Researcher: Ribosome-binding factor A from Lentisphaerota offers a mixed surface: greasy patches on a helix and a strand edge, bordered by charged side chains and a polar loop. A minibinder has to cover the grease without stranding those polar groups away from water.

The target sequence is MAFAPDRIARVNEILKREIAAILEKENISRENTLISITKVQCSSCLKNATVYVSVYGGGPDAEDEVIQLLESKRALIQKRIAKTIVLKYTPVLRFTADRNLEEGDRVLNILRELEEEK

The starting binder is DEDEEDEEELEGVEFENYADPREGLNIFLRRFFRRVRRIIERRGLSPEEQQRFVNRLLLRYLRRPSRQLRRFFRRLARRNPSILVRLYQRLQ

A model of the two together, with the target as the first chain:
Amino acid sequence: MAFAPDRIARVNEILKREIAAILEKENISRENTLISITKVQCSSCLKNATVYVSVYGGGPDAEDEVIQLLESKRALIQKRIAKTIVLKYTPVLRFTADRNLEEGDRVLNILRELEEEK
Amino acid sequence: DEDEEDEEELEGVEFENYADPREGLNIFLRRFFRRVRRIIERRGLSPEEQQRFVNRLLLRYLRRPSRQLRRFFRRLARRNPSILVRLYQRLQ
């Protein structure tokens, strides 16, 4: 069963905010990095969701390590979502890196440039 | 007392409870640095005074919105003391 695009978009935004709040409340973090949830994309049936993650800092391996960290916490995150958001199904989460960070992140782009200039 | 005047200038800067540090950072820094600019202009701070001032006040005001942001910027300023004032300058 597929839902209307308006409803999917609203669920996407709600999940984005709630997942970010869960990471903060559960202190899910990595040293010397900023972990942000930039987009959530649910399937049309709302049973699955891809969570796009931006990672700033922490060196060349940080992105992969953060994705692995979030995957290891998937069950916890899904449990918190089920308690705070009223959905027929709690979506199964998949975490992936956001490849379009630079256009939407003026502050972080400037910061990256400053760190490279020395 | 200059510290009290600076705190009065910054009283109107609210950091909403943004759990997402990226969204909160963009909104907060824009508001915060606008107020910092007014203070720097009022006092005529030298470049060294600007660096110390920005580092101290920003880290103080990041306490509430996010532990992740506070830890990140604290460590960043320790390893690169000028980076926050340079960020401020780029955002003007």
């Amino acid at each position: 069963m597929a839902f209307a695009p308006d409803r999917i978009a609203r669920v996407n935004e709600i999940l984005k905010r709630e997942i970010a709040a869960i990471l903060e409340k559960e202190n899910i973090s990595r040293e010397n990095t900023l972990i942000s949830i930039t987009k959530v994309q649910c399937s049309s049936c709302l049973k699955n969701a891809t969570v796009y993650v931006s990672v700033y800092g922490g060196g060349p391996d940080a992105e992969d390590e953060v994705i692995q960290l979030l995957e290891s916490k998937r069950a916890l995150i899904q449990k918190r979502i089920a308690k705070t958001i009223v959905l027929k199904y709690t979506p199964v989460l998949r975490f992936t890196a956001d490849r379009n960070l630079e256009e939407g992140d003026r502050v972080l782009n400037i910061l990256r440039e400053l760190e490279e200039e020395k | 007392d200059e510290d009290e005047e600076d705190e009065e200038e910054l009283e109107g800067v609210e950091f909403e409870n943004y759990a997402d540090p990226r969204e909160g950072l963009n909104i907060f820094l824009r508001r915060f640095f606008r107020r910092v600019r007014r203070i720097i202009e009022r006092r005529g701070l030298s470049p060294e005074e600007q660096q110390r001032f920005v580092n101290r006040l920003l880290l103080r005001y990041l306490r509430r919105p996010s532990r992740q942001l506070r830890r990140f910027f604290r460590r960043l300023a320790r390893r690169n003391p000028s980076i926050l004032v340079r960020l401020y300058q780029r955002l003007q």

Modeller: Every structure and every effect on binding here is computed, not measured.

Researcher: The first design changes the binder's A to L at position 19 and E to R at position 23. A19, in a loop, grazes target A20 and A21; E23, in helix 2, has no lasting contact. Is this a weaker binder?

Modeller: Not weaker, just about equivalent in the prediction. Neither new side chain settles against the target, which probably explains it. The start remains the working design.

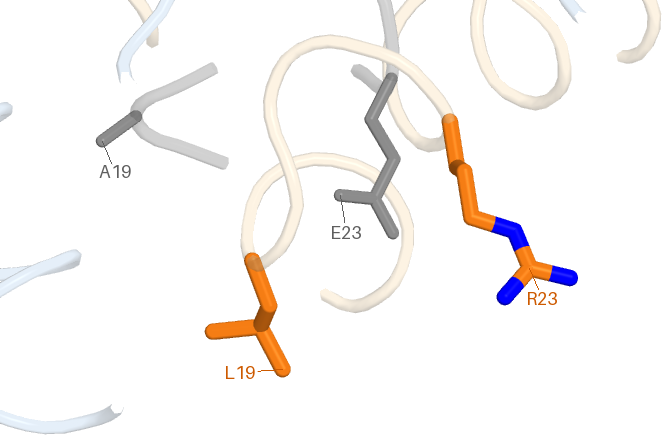
A to L at position 19 and E to R at position 23, with the old binder laid onto the new pose and no target residue near enough to draw (in close-ups, old side chains are gray, new ones orange and target residues blue). Dashes in these pictures mark polar contacts in a single prediction; only those that persist from model to model count as bonds in the text.

Researcher: Next, A to K at position 19, with R to M at position 86. In binder helix 5, R86 lies against target L114 and forms a salt bridge with E117. The effect, in brief?

Modeller: Strongly negative, with no reliable pose predicted. Methionine cannot make that salt bridge, but the lysine could also be responsible.

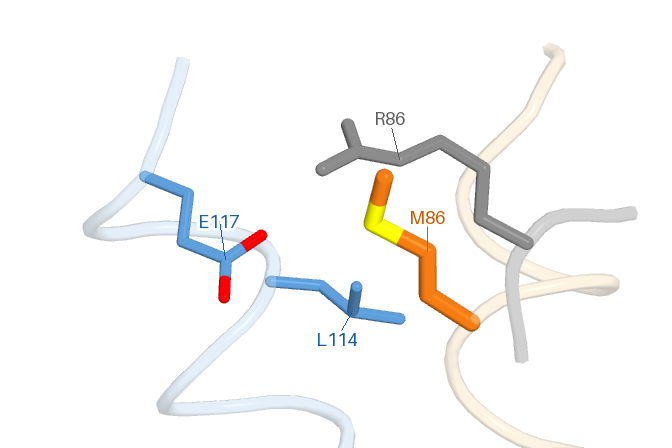
R to M at position 86, laid onto the earlier pose beside target L114 and E117.

Researcher: Take R to Y at position 86, with I to V at position 83. I83, on the same helix, rests on target L111, L114 and E115. Is affinity gained or lost?

Modeller: Much is predicted to be lost, and again the placement is uncertain. Removing a charge while shortening a hydrophobic side chain plausibly loosens helix 5, though I can't divide the blame.

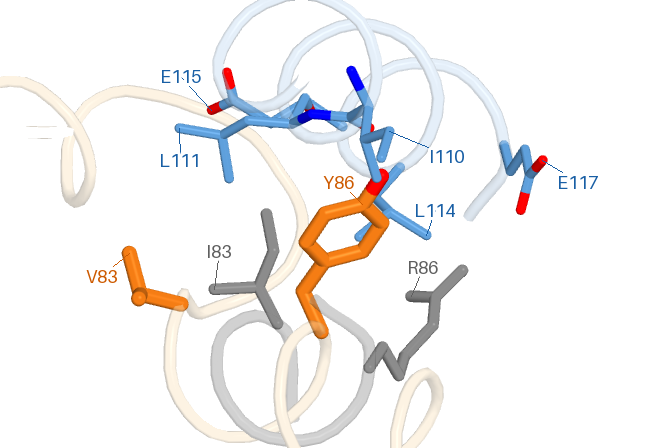
R to Y at position 86 and I to V at position 83, laid onto the earlier pose near target L111, L114 and E117.

Researcher: Now R to M at position 22 and L to T at position 69. R22, in helix 2, touches target S36 and L108, hydrogen-bonds to S54 and pairs with D105. L69, in helix 4, sits on target L34. Which way does affinity move?

Modeller: Downward, in the model. M22 touches L34, S36 and L108 but gives up the polar bonds, and T69 hardly reaches L34. Either loss could matter.

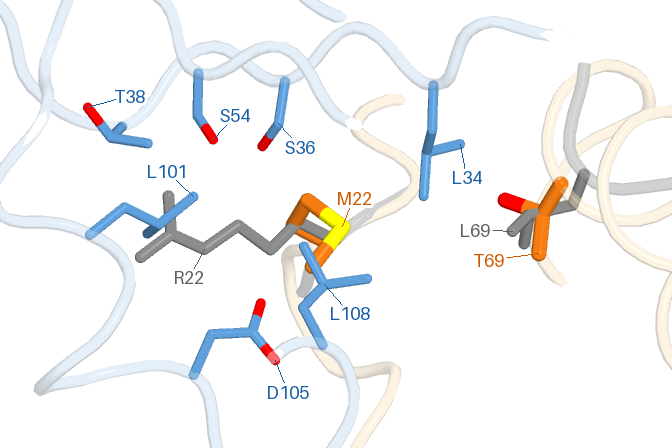
R to M at position 22 and L to T at position 69, with target L34, S54 and D105.

Researcher: What about R to L at position 22 and L to N at position 69? Should I worry?

Modeller: Yes, binding is predicted to worsen greatly, with no dependable pose. Leucine cannot pair with target D105, and asparagine probably suits greasy L34 poorly.

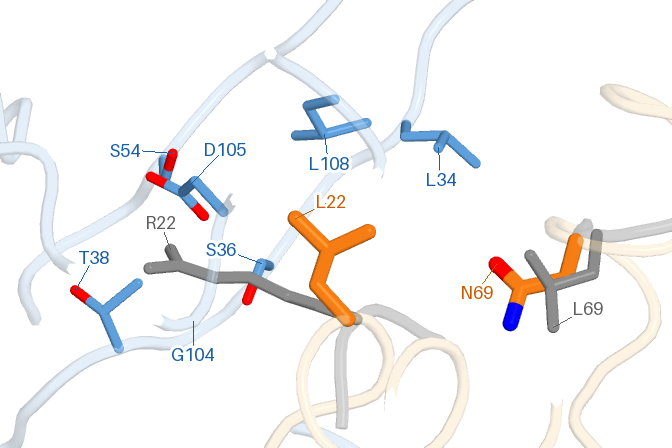
R to L at position 22 and L to N at position 69, near target L34, D105 and L108.

Researcher: Next come E to R at position 23 and R to Y at position 75. R75, in helix 4, leans on target E31 and forms a salt bridge with it. Does this weaken binding?

Modeller: It is predicted to be stronger, in fact, and becomes the working design. Y75 lies against target E31 and N32, while binder Q68 gains S29 and R71 gains E31. R23 makes no lasting contact, so I suspect the ring seats this loop better, though the edits came together.

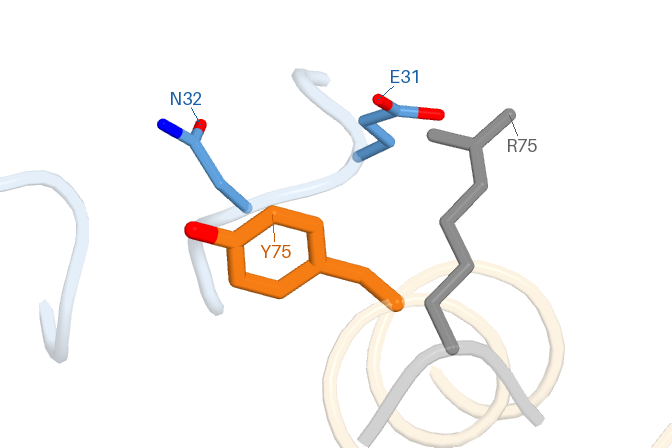
R to Y at position 75, with target E31 and N32.

Researcher: Then Y to F at position 18, a loop site without stable contact, and N to E at position 26, which touches target V107 from helix 2. In a word?

Modeller: Positive, as computed, so both edits join the working design. E26 keeps V107 and adds R106, whose positive charge may welcome an acid. F18 stays off the target, but an indirect contribution is possible.

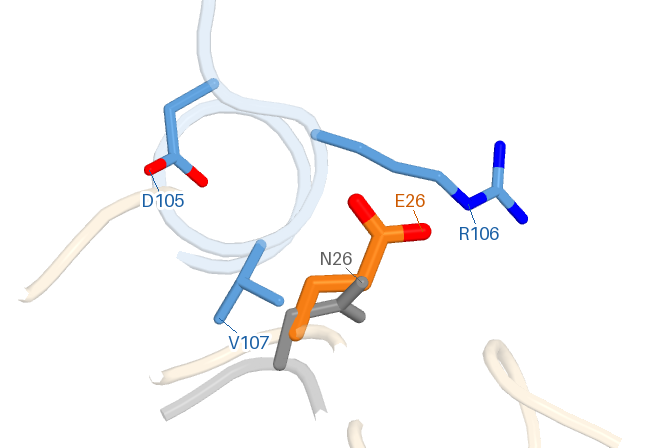
N to E at position 26, with target R106 and V107.

Researcher: Consider S to F at position 66 and F to L at position 72. Loop residue S66 brushes target E24; F72, in helix 4, covers N32, T33, L34 and Y56. A gain or a loss?

Modeller: A predicted loss. F66 still only brushes E24, while L72 lets go of T33 and L34. Leucine may be too small for that patch, though it wasn't changed alone.

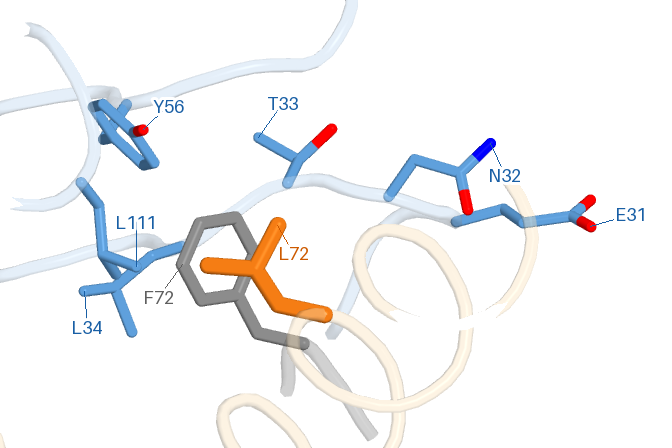
F to L at position 72, with target N32, T33, L34 and Y56.

Researcher: Now R to Y at position 22 and Y to S at position 75. Here R22 bonds to target S54 and touches D105 and L108; Y75 covers E31 and N32. Where does affinity go?

Modeller: The prediction moves downward. Y22 touches G104 and D105, losing S54 and L108. S75 hydrogen-bonds to N32 but covers less of the loop. Both plausibly contribute.

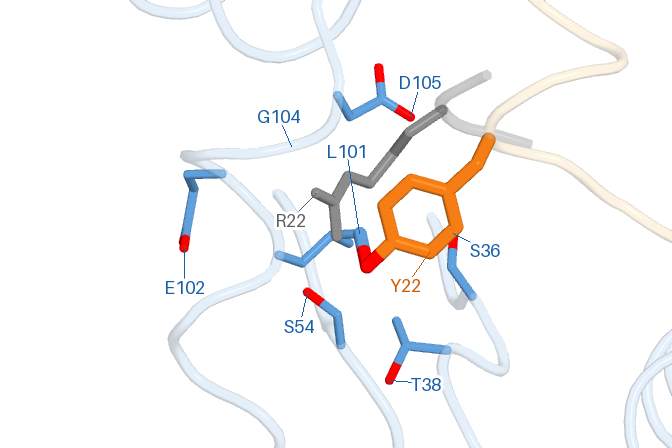
R to Y at position 22, with target S54, G104 and D105.

Researcher: Suppose P to A at position 21, which meets target L34 from helix 2, and F to D at position 72, the ring on that same patch. Any cause for concern?

Modeller: Yes, predicted binding is far worse, with no trustworthy pose. Burying an acid against L34 and Y56 would be costly, and losing proline's rigidity may add to that.

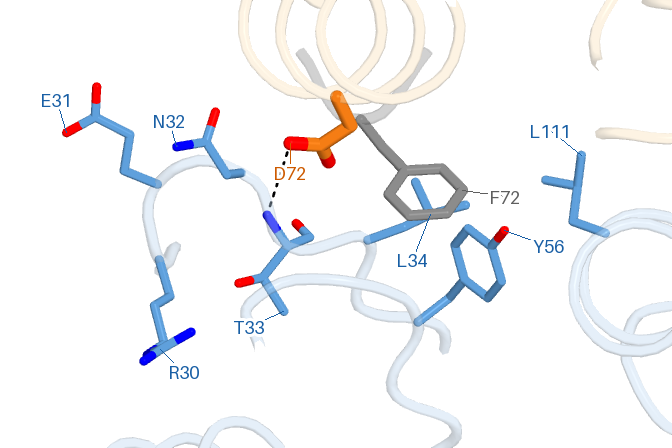
F to D at position 72, near target T33, L34 and Y56.

Researcher: Take P to H at position 65, in helix 3, where proline just grazes target E24. Might this be weaker?

Modeller: No, the model makes it stronger, and it becomes the working design. H65 has no lasting contact itself. Binder A19 gains target K16 and a backbone hydrogen bond with I37, and R71 bonds to the backbone of S29, although F73 leaves L111. Replacing proline may let the binder settle differently.

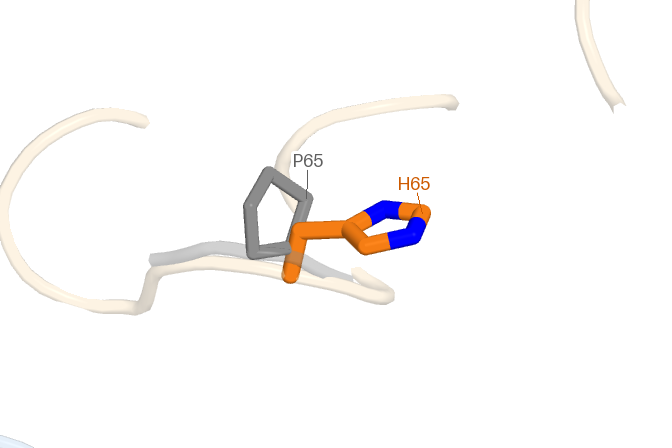
P to H at position 65, with no target residue near enough to draw.

Researcher: Next, R to M at position 30 and Q to Y at position 68. R30, in helix 2, sits near the like charge of target R106. Q68, in helix 4, touches S29, L34 and I35 and bonds to the I35 backbone. The effect?

Modeller: Strongly negative in the prediction. M30 removes the repulsion and Y68 keeps glutamine's contacts, so the local picture doesn't explain it. Elsewhere, binder A19, R22 and R67 lose contacts, perhaps through a shift in pose.

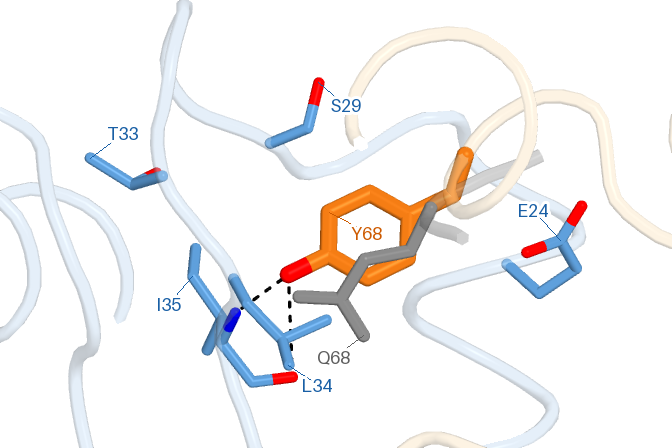
Q to Y at position 68, with target S29, L34 and I35.

Researcher: What of F to Y at position 18 and Y to R at position 75, both starting residues? F18 skims target A20; Y75 covers E31 and N32. Is affinity gained or lost?

Modeller: Predicted affinity falls sharply. Y18 only skims R17. R75 pairs with E31 and bonds to N32, yet binder Q68 and R71 lose their holds on S29. A restored salt bridge apparently cannot offset the pair's other effects.

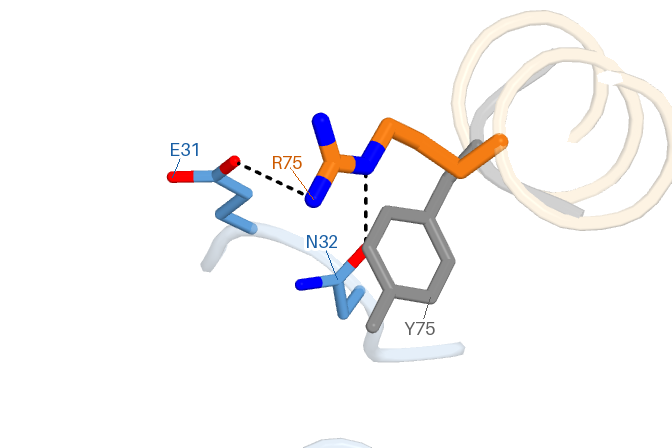
Y to R at position 75, with target E31 and N32.

Researcher: Now R to M at position 23, where arginine has marginal contact with target D105. Which direction?

Modeller: Nowhere; predicted affinity stays about level. M23 has no lasting contact, so this position seems to contribute little. The working design keeps R23.

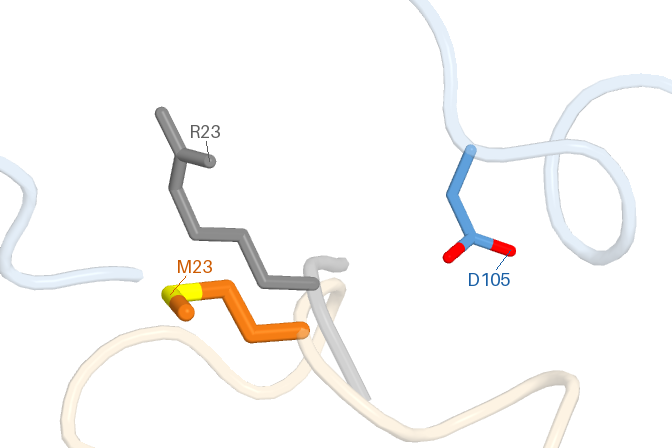
R to M at position 23, with target D105.

Researcher: S to N at position 66 alters a residue that now hydrogen-bonds to target E24. Should that worry me?

Modeller: No, it seems to leave predicted binding alone. N66 only brushes E24, suggesting that this bond is worth little. S66 stays.

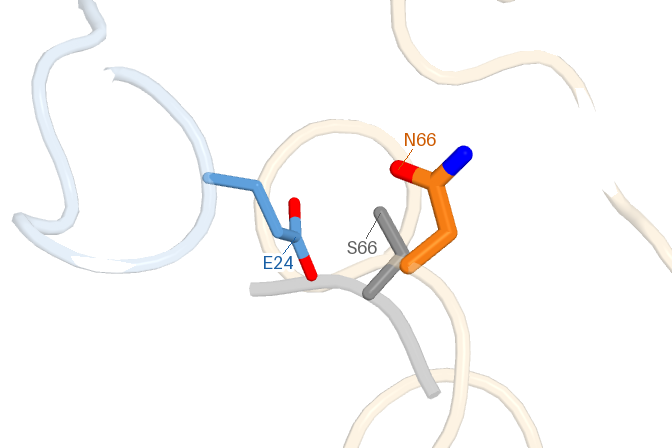
S to N at position 66, with target E24.

Researcher: And Y to L at position 75, replacing the ring on target E31 and N32. Is that weaker?

Modeller: Yes, weaker as modelled. L75 touches the same residues, but binder Q68 and R71 lose their holds on S29, and A19 leaves K16. This lone edit shows that tyrosine matters, perhaps because its shape supports the neighbouring contacts.

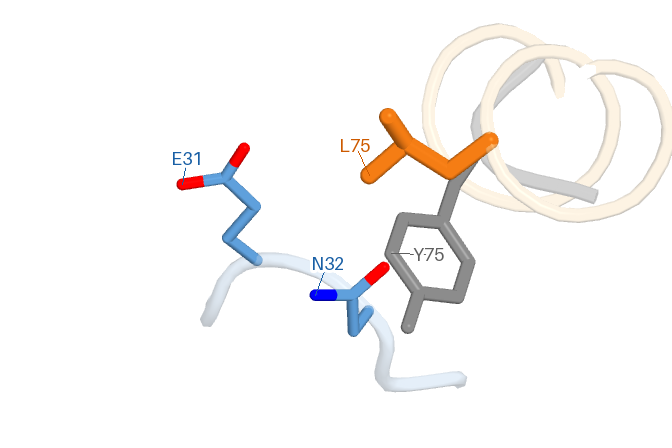
Y to L at position 75, with target E31 and N32.

Researcher: Next, R to F at position 30, near target R106, and F to V at position 72, whose ring now spans N32, T33, L34, Y56 and L111. In brief?

Modeller: Strongly negative, by prediction. F30 finds no lasting partner, V72 loses N32 and L111, and the backbone bond from binder A19 to I37 disappears. Valine probably underfills the space, though F30 may contribute.

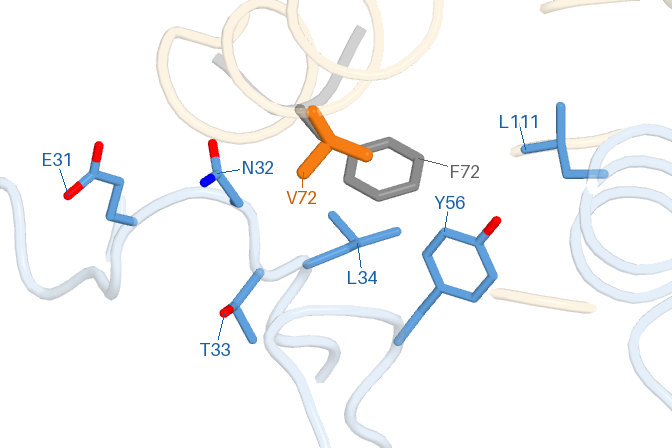
F to V at position 72, with target N32, L34, Y56 and L111.

Researcher: Pair F to V at position 72 with D to E at position 20, a loop residue that touches and hydrogen-bonds to target S36. Gain or loss?

Modeller: A large predicted loss. E20 leaves S36 and merely grazes I37, while V72 again misses N32 and L111. The repetition points toward valine without isolating it.

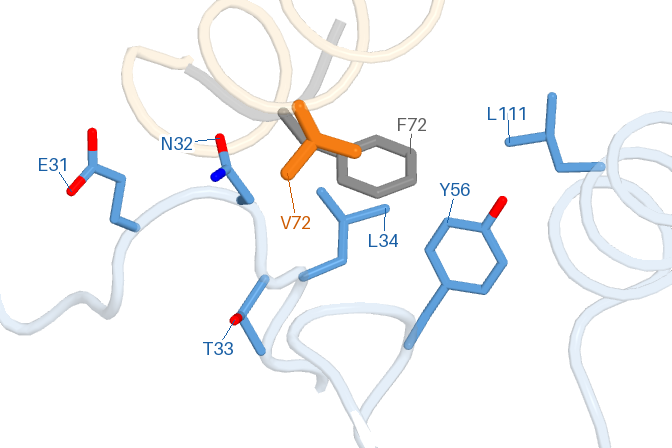
F to V at position 72, with target T33, L34, Y56 and L111.

Researcher: Which design is best overall?

Modeller: The one carrying F18, R23, E26, H65 and Y75. It is predicted to bind far better than the start, with a confidently placed interface.

Its sequence is DEDEEDEEELEGVEFENFADPRRGLEIFLRRFFRRVRRIIERRGLSPEEQQRFVNRLLLRYLRRHSRQLRRFFRYLARRNPSILVRLYQRLQ

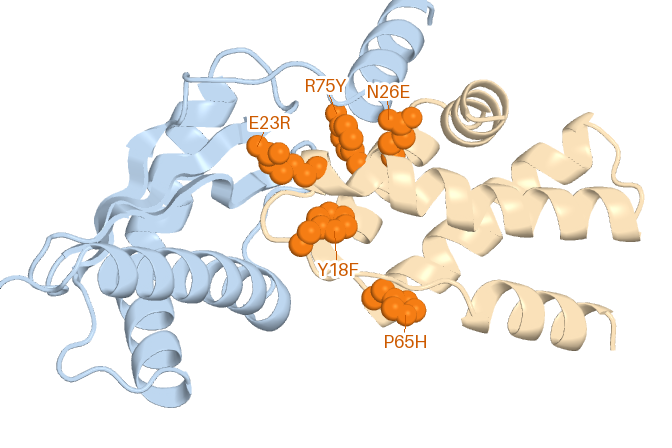
The final complex, with the target pale blue, the binder pale orange and side chains that differ from the start as orange spheres.

Researcher: What does this target want from a binder?

Modeller: The predictions favor aromatic rings at binder positions 72 and 75: phenylalanine spanning target L34, Y56 and L111, and tyrosine against E31 and N32, with Q68 bonding to the strand and L69 covering L34. Hydrophobic L25, L29, L76, I83, L87 and L91 cover the target helix from V107 to L114. Around them go complementary charges: R22 near D105, E26 near R106, R86 with E117 and R90 with E113. Histidine is favored over proline at position 65, while positions 23 and 66 tolerate some change.

They discourage replacing Y75 with leucine and, on evidence from paired edits only, shrinking or charging F72, making L69 polar, or removing arginine at 22 or 86.